# Fitting a minibinder to a nuclear transport factor 2 family protein

The surface this binder covers is built from helices, strands and loops, and is rich in aromatic and aliphatic side chains. It belongs to a nuclear transport factor 2 family protein from Streptomyces.

Target sequence: MTTDHEDKTAIADVLTRYSTAIDRRDWSLYRTCFTDDIQADFPTGAWKNLEDLASFMEEWHANLGLTVHHVNNIVITVDGDTATSRCYGNANIQTSREHPERVLNLHGFYDDTLVRTPDGWKISQRTAKVVSAVLEKSSELSLVSRP

Starting 65-residue minibinder: MKKKKKKLKRLRVFYDEEVPLNKLSIKEIHELLEYIIDLLEDGDDDVDYELLIKLFRELAKQGFQ

In silico complex, binder last:
Amino acid sequence: MTTDHEDKTAIADVLTRYSTAIDRRDWSLYRTCFTDDIQADFPTGAWKNLEDLASFMEEWHANLGLTVHHVNNIVITVDGDTATSRCYGNANIQTSREHPERVLNLHGFYDDTLVRTPDGWKISQRTAKVVSAVLEKSSELSLVSRP
Amino acid sequence: MKKKKKKLKRLRVFYDEEVPLNKLSIKEIHELLEYIIDLLEDGDDDVDYELLIKLFRELAKQGFQ
Repeated sequence: MTTDHEDKTAIADVLTRYSTAIDRRDWSLYRTCFTDDIQADFPTGAWKNLEDLASFMEEWHANLGLTVHHVNNIVITVDGDTATSRCYGNANIQTSREHPERVLNLHGFYDDTLVRTPDGWKISQRTAKVVSAVLEKSSELSLVSRP
Repeated sequence: MKKKKKKLKRLRVFYDEEVPLNKLSIKEIHELLEYIIDLLEDGDDDVDYELLIKLFRELAKQGFQ
């Protein structure tokens, strides 16, 4: 058993916990993924602290239908108490509870810096880039779950 | 009639006042997109494609964080 393997497993857990937290609307769990001073460069602009980011995420998701987020293709490099990662993200988002047939499909990637903290590994820097976005309207020949 | 009139008012405000799109909620963006898409499906030649693209880009940006 190597320290490097244990660290990569823990970091991958942080990256997937991000997705789980959003889809559960568990904003306490969401906050565990990041440092308080997270530096994020997102398509919407820069975020410089966790509370602002988490508050936006909570408000944005408050009235959506079901969401499914995936993190995949995770590559991690550990260097002592810091790490970097690249992963792919994709999401299926029912943008309206009243109209679950309307689904936003997103694909992109995250470049992350992580730090070891007393509470575990946390993301301290994140760059997010959108590769593609499609807003779909399902026909009667499709299945969407109601929120 | 009230729902249609309310949507037309909101669309006109954006055209006349150029309200920043990043101030819209996801619900507002979606309703405006749906309205513009309905106009396209009805064959209306007076559709503002630039606004449609801007609304969609804002939705995509807000959704990928």

All structures and outcomes here are computed predictions of the interface, not measurements. Each candidate applies its swaps to the best design so far, called the reference, and is compared with it.

## Helix 2 and the end of helix 3

Is E34Q with Q62L predicted to improve on the starting design?

Result: Yes, greatly, and it becomes the reference. On binder helix 2, Gln34 trades a salt bridge to target Arg102 for hydrogen bonds to Arg102 and Thr95. On helix 3, Leu62 keeps its predecessor's packing against target Phe56 and Trp60 and adds Thr44, while its backbone hydrogen-bonds to Trp60. Leucine plausibly suits these aromatic neighbours, but either swap could explain the gain.

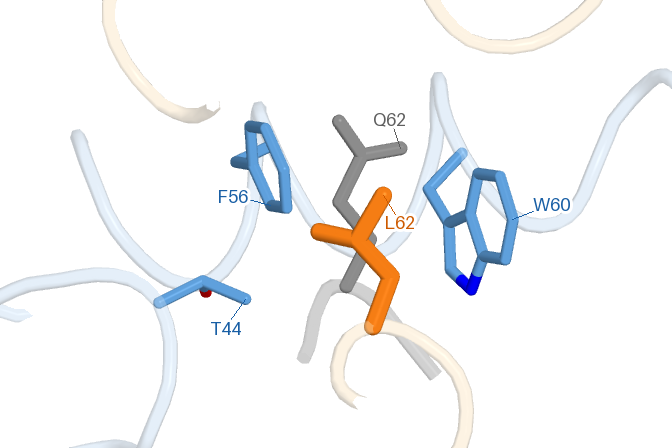
Q62L beside target Thr44, Phe56 and Trp60, with the old side chain gray, the new one orange and target residues blue. Dashes in these pictures mark polar contacts in a single prediction; the text follows the consensus of the predictions, so the two can differ.

Would you expect H30Q with G63Y to loosen the binder's hold?

Result: No, the predicted hold tightens greatly, making this the new reference. Binder Gly63 only grazes the target, whereas Tyr63 rests against target Trp60, Thr95, Leu104 and Leu106, probably filling empty space. Binder Gln30 keeps histidine's hydrogen bond to the target's Trp60 backbone but gives up its packing. The two contributions cannot be separated.

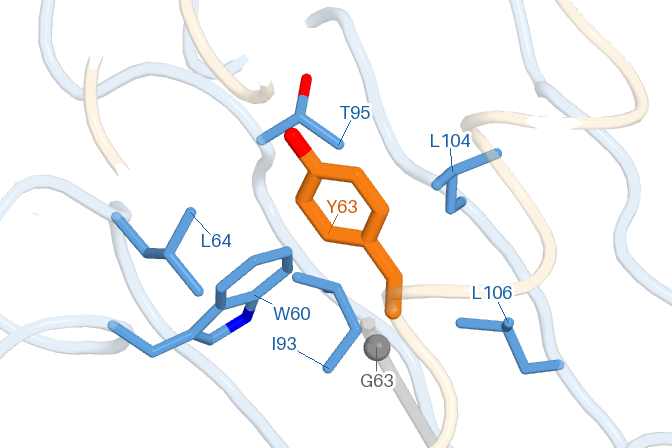
G63Y among target Trp60, Leu64, Ile93, Thr95, Leu104 and Leu106.

Is binding preserved with L33F and K61R?

Result: Yes, predicted binding is essentially preserved, and the reference stays. Binder Phe33 keeps target Thr95 and reaches Leu104, but binder Phe56 loses that same leucine, so the changes may cancel. Binder Arg61 leans on target Val130 just as lysine does.

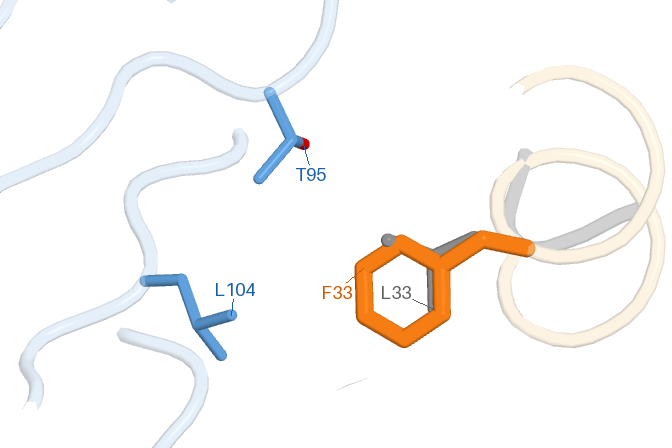
L33F beside target Thr95 and Leu104.

What is your call on Q30R with K61Y: keep, cut or indifferent?

Result: Cut; predicted binding worsens sharply. Binder Arg30 adds a hydrogen bond to the backbone of target Glu59, and binder Tyr61 adds packing on target Pro43 and Lys129 and a bond to the Val130 backbone. However, binder Leu33 and Gln34 lose their contacts with target Thr95. The bulkier pair may shift helix 2, outweighing the new contacts.

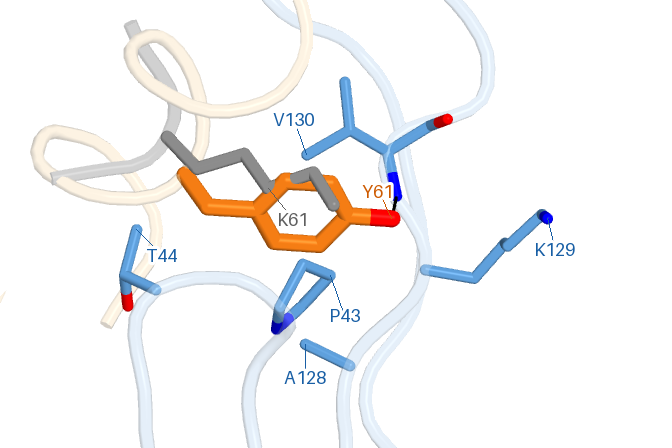
K61Y near target Pro43, Thr44, Ala128, Lys129 and Val130, with the old binder laid onto the new pose.

## The C-terminal tail and the helices behind it

Is Q34Y with F64I predicted to improve on the reference?

Result: No, it is a large step backward, with no reliable placement of the binder. In the reference, binder Phe64 lies against the target's strands, including Leu106, Gly108, Tyr110 and Val130. Branched isoleucine may fit poorly where a flat ring sits, while tyrosine may disrupt binder Gln34's hydrogen bonds to target Thr95 and Arg102.

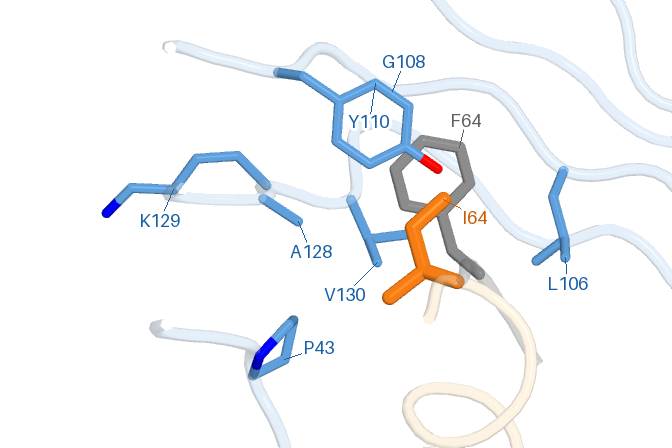
F64I among target Pro43, Leu106, Gly108, Tyr110, Ala128, Lys129 and Val130.

Would you expect L11S with Q65T to weaken the hold?

Result: No, the predicted hold tightens, and this candidate becomes the reference. The binder's terminal residue keeps its backbone hydrogen bonds to target Tyr18 and Tyr110 and its packing on Met57. As threonine, it leaves target Phe42, Thr44 and Trp60 and hydrogen-bonds to His61 and His69. Binder position 11, on helix 1, has no lasting target contact either way, so Thr65 is the likelier contributor, though it is not tested alone.

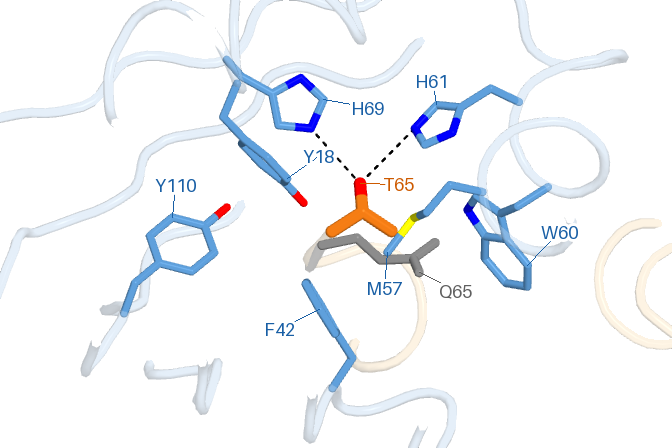
Q65T among target Tyr18, Phe42, Met57, Trp60, His61, His69 and Tyr110.

Does binding survive V19G with L55M?

Result: Yes, it is predicted to be about the same, so the reference stays. Neither binder position, in a loop and helix 3 respectively, holds a target contact. A new salt bridge from binder Glu41 to target Lys137 brings no evident benefit.

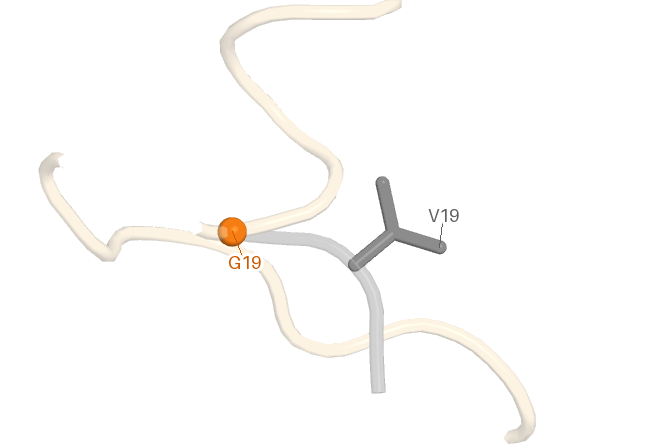
V19G, with the old binder laid onto the new pose and no target residue close enough to draw.

Keep, cut or indifferent: L55M with E58D?

Result: Indifferent; predicted binding is flat and the reference stands. Both positions on binder helix 3 lack steady target contacts, before and after.

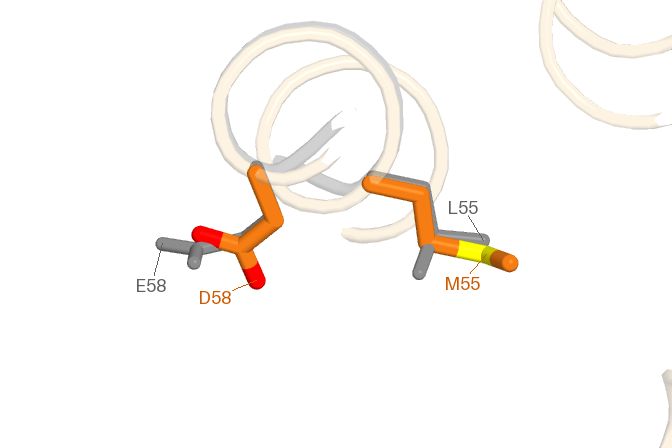
L55M and E58D, with no target residue close enough to draw.

Is L62F with F64D a predicted improvement?

Result: No, it is far worse, and no trustworthy pose emerges. Aspartate replaces the binder's Phe64 ring with a charge in largely nonpolar surroundings, which is probably costly. Phenylalanine might also crowd binder Leu62's place against target Pro43, Thr44 and Trp60, but this pair cannot show that.

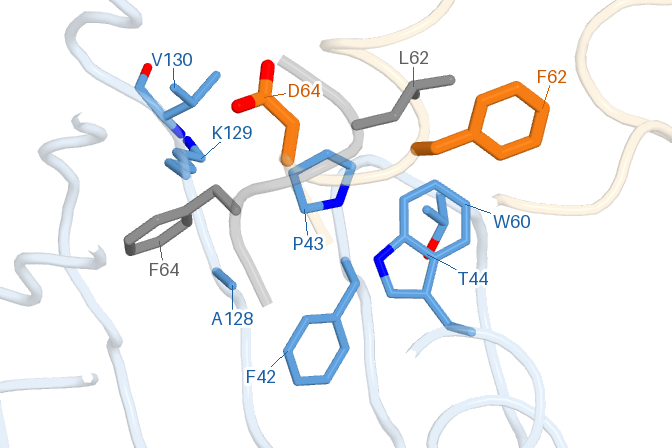
F64D and L62F, laid onto the earlier pose, near target Phe42, Pro43, Thr44, Trp60, Ala128, Lys129 and Val130.

Should K7R with E50D loosen the hold?

Result: No, the predicted hold is about the same, and the reference stays. These swaps on binder helices 1 and 3 preserve charge, and neither position engages the target.

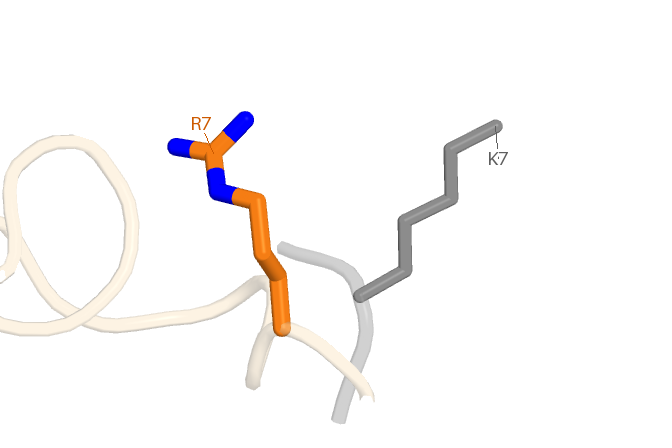
K7R, with the old binder laid onto the new pose and no target residue close enough to draw.

## The helical faces and connecting loops

Is binding preserved with E41H and F56M?

Result: No, predicted binding is greatly reduced, and both swaps are dropped. On binder helix 2, His41 merely rests against target Arg102, where glutamate forms a salt bridge. On helix 3, binder Met56 keeps target Leu104 but loses Leu135. Lost charge pairing, thinner hydrophobic cover or both could be responsible.

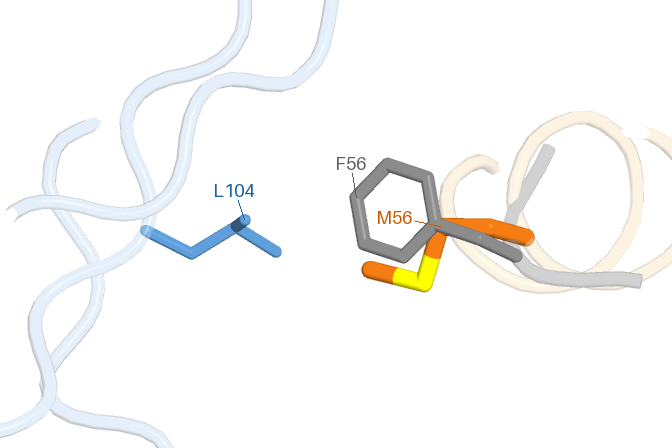
F56M beside target Leu104, with the old binder laid onto the new pose.

What is your call on E18N with L52A?

Result: Indifferent; predicted binding is level and the reference stays. Neither binder position, in a loop and helix 3, contacts the target steadily. Binder Thr65 loses its packing on target His61 and its hydrogen bond to His69 at no apparent cost.

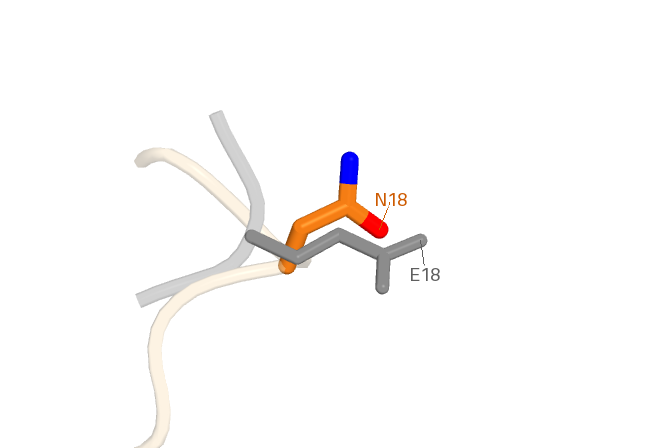
E18N, with no target residue close enough to draw.

Is K2S with P20N predicted to beat the reference?

Result: No, they are roughly equal, so neither swap is kept. Both binder loop positions lack lasting target contacts. The bond from binder Thr65 to target His69 disappears again, suggesting it is dispensable.

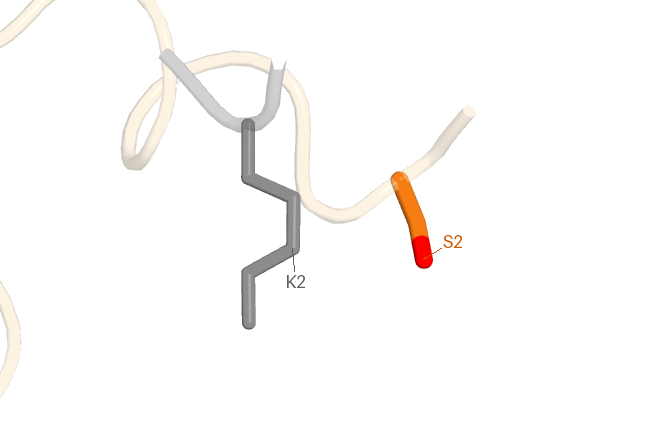
K2S, with the old binder laid onto the new pose and no target residue close enough to draw.

Would you expect L51F with R57D to loosen the hold?

Result: No, the predicted hold is essentially unchanged, as is the reference. Added bulk and reversed charge on binder helix 3 seem tolerated here, probably because neither position engages the target.

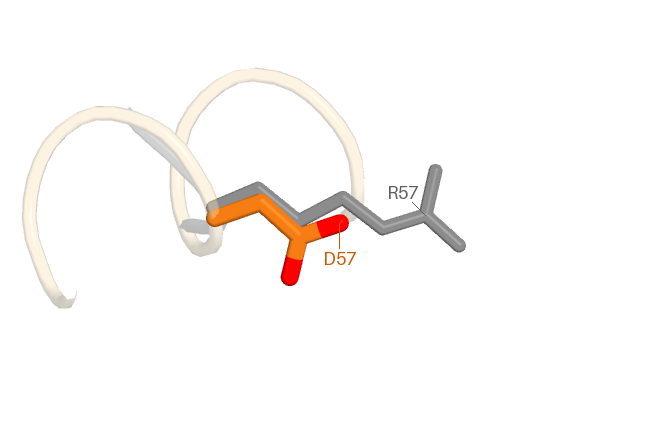
R57D, with no target residue close enough to draw.

Does I26L with K61H preserve binding?

Result: No, predicted binding is reduced, and the reference stays. Binder Leu26, on helix 2, meets target Phe56, Glu59 and Trp60 as isoleucine does, and binder His61 still touches target Val130. Binder Thr65, however, loses target His61 and His69, including the His61 hydrogen bond. That may matter, but the swapped residues' own contacts do not explain the decline.

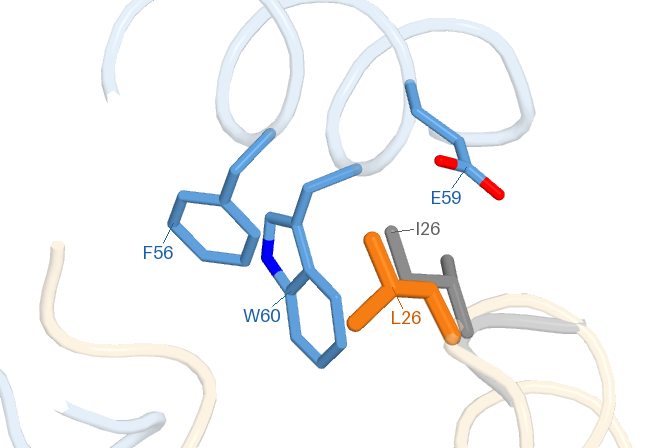
I26L beside target Phe56, Glu59 and Trp60.

Keep, cut or indifferent: E41L with F64D?

Result: Cut; predicted binding is far worse, and the binder cannot be placed with confidence. Leucine cannot reproduce binder Glu41's salt bridge to target Arg102, and aspartate again removes the binder's Phe64 ring. Either loss could be damaging.

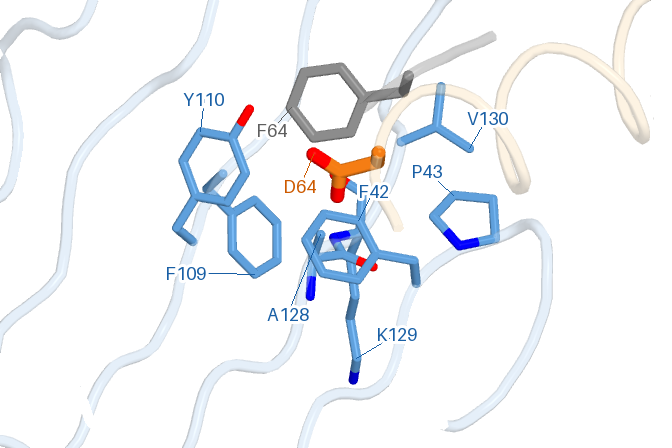
F64D, laid onto the earlier pose, near target Phe42, Pro43, Phe109, Tyr110, Ala128, Lys129 and Val130.

Is R12K with E18N predicted to be an improvement?

Result: No, it is about equal, and the reference stays. These positions, in binder helix 1 and a loop, have no steady target contact in either form.

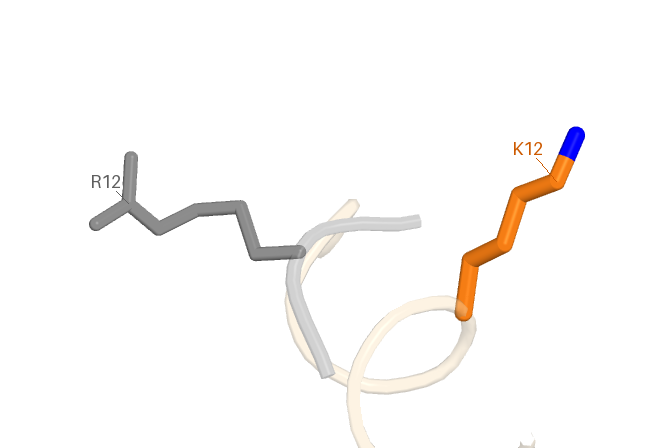
R12K, with the old binder laid onto the new pose and no target residue close enough to draw.

## What this target wants from a binder

The best design carries L11S, H30Q, E34Q, Q62L, G63Y and Q65T. It is predicted to bind far better than the start, with a confidently modelled interface.

Final sequence: MKKKKKKLKRSRVFYDEEVPLNKLSIKEIQELLQYIIDLLEDGDDDVDYELLIKLFRELAKLYFT

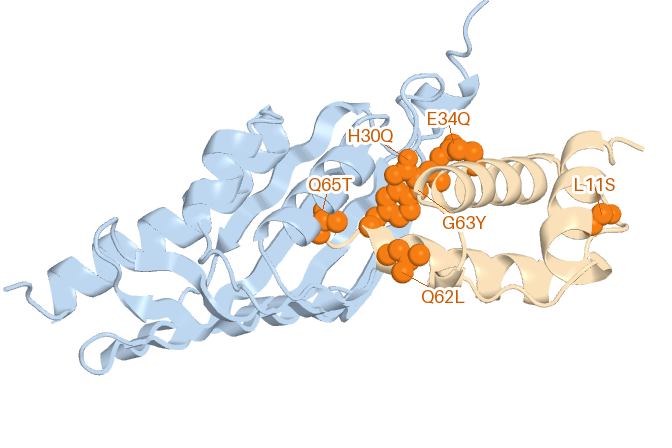
The final complex, with the target pale blue, the binder pale orange and side chains that differ from the start as orange spheres.

The predictions favor a largely hydrophobic binder C-terminus: Leu62 and Tyr63 against target Trp60, and Phe64 against the strands around Gly108. They favor ending on a small polar residue, Thr65, whose backbone bonds to target Tyr18 and Tyr110.

Along binder helix 2, they favor Ile26 packing on target Trp60, Gln30 bonding to its backbone, Gln34 bonding to target Thr95 and Arg102, and acidic Asp38 and Glu41 pairing with Arg102. On helix 3, binder Phe56 covers target Leu104 and Leu135, while position 61 appears to suit lysine or arginine.

Because all swaps come in pairs, single-position lessons remain inferences. The predictions argue against replacing binder Phe64 with isoleucine or aspartate, removing the charge at 41, trading away the ring at 56, or putting a ring at 61. Swaps confined to positions without target contacts offer little predicted gain.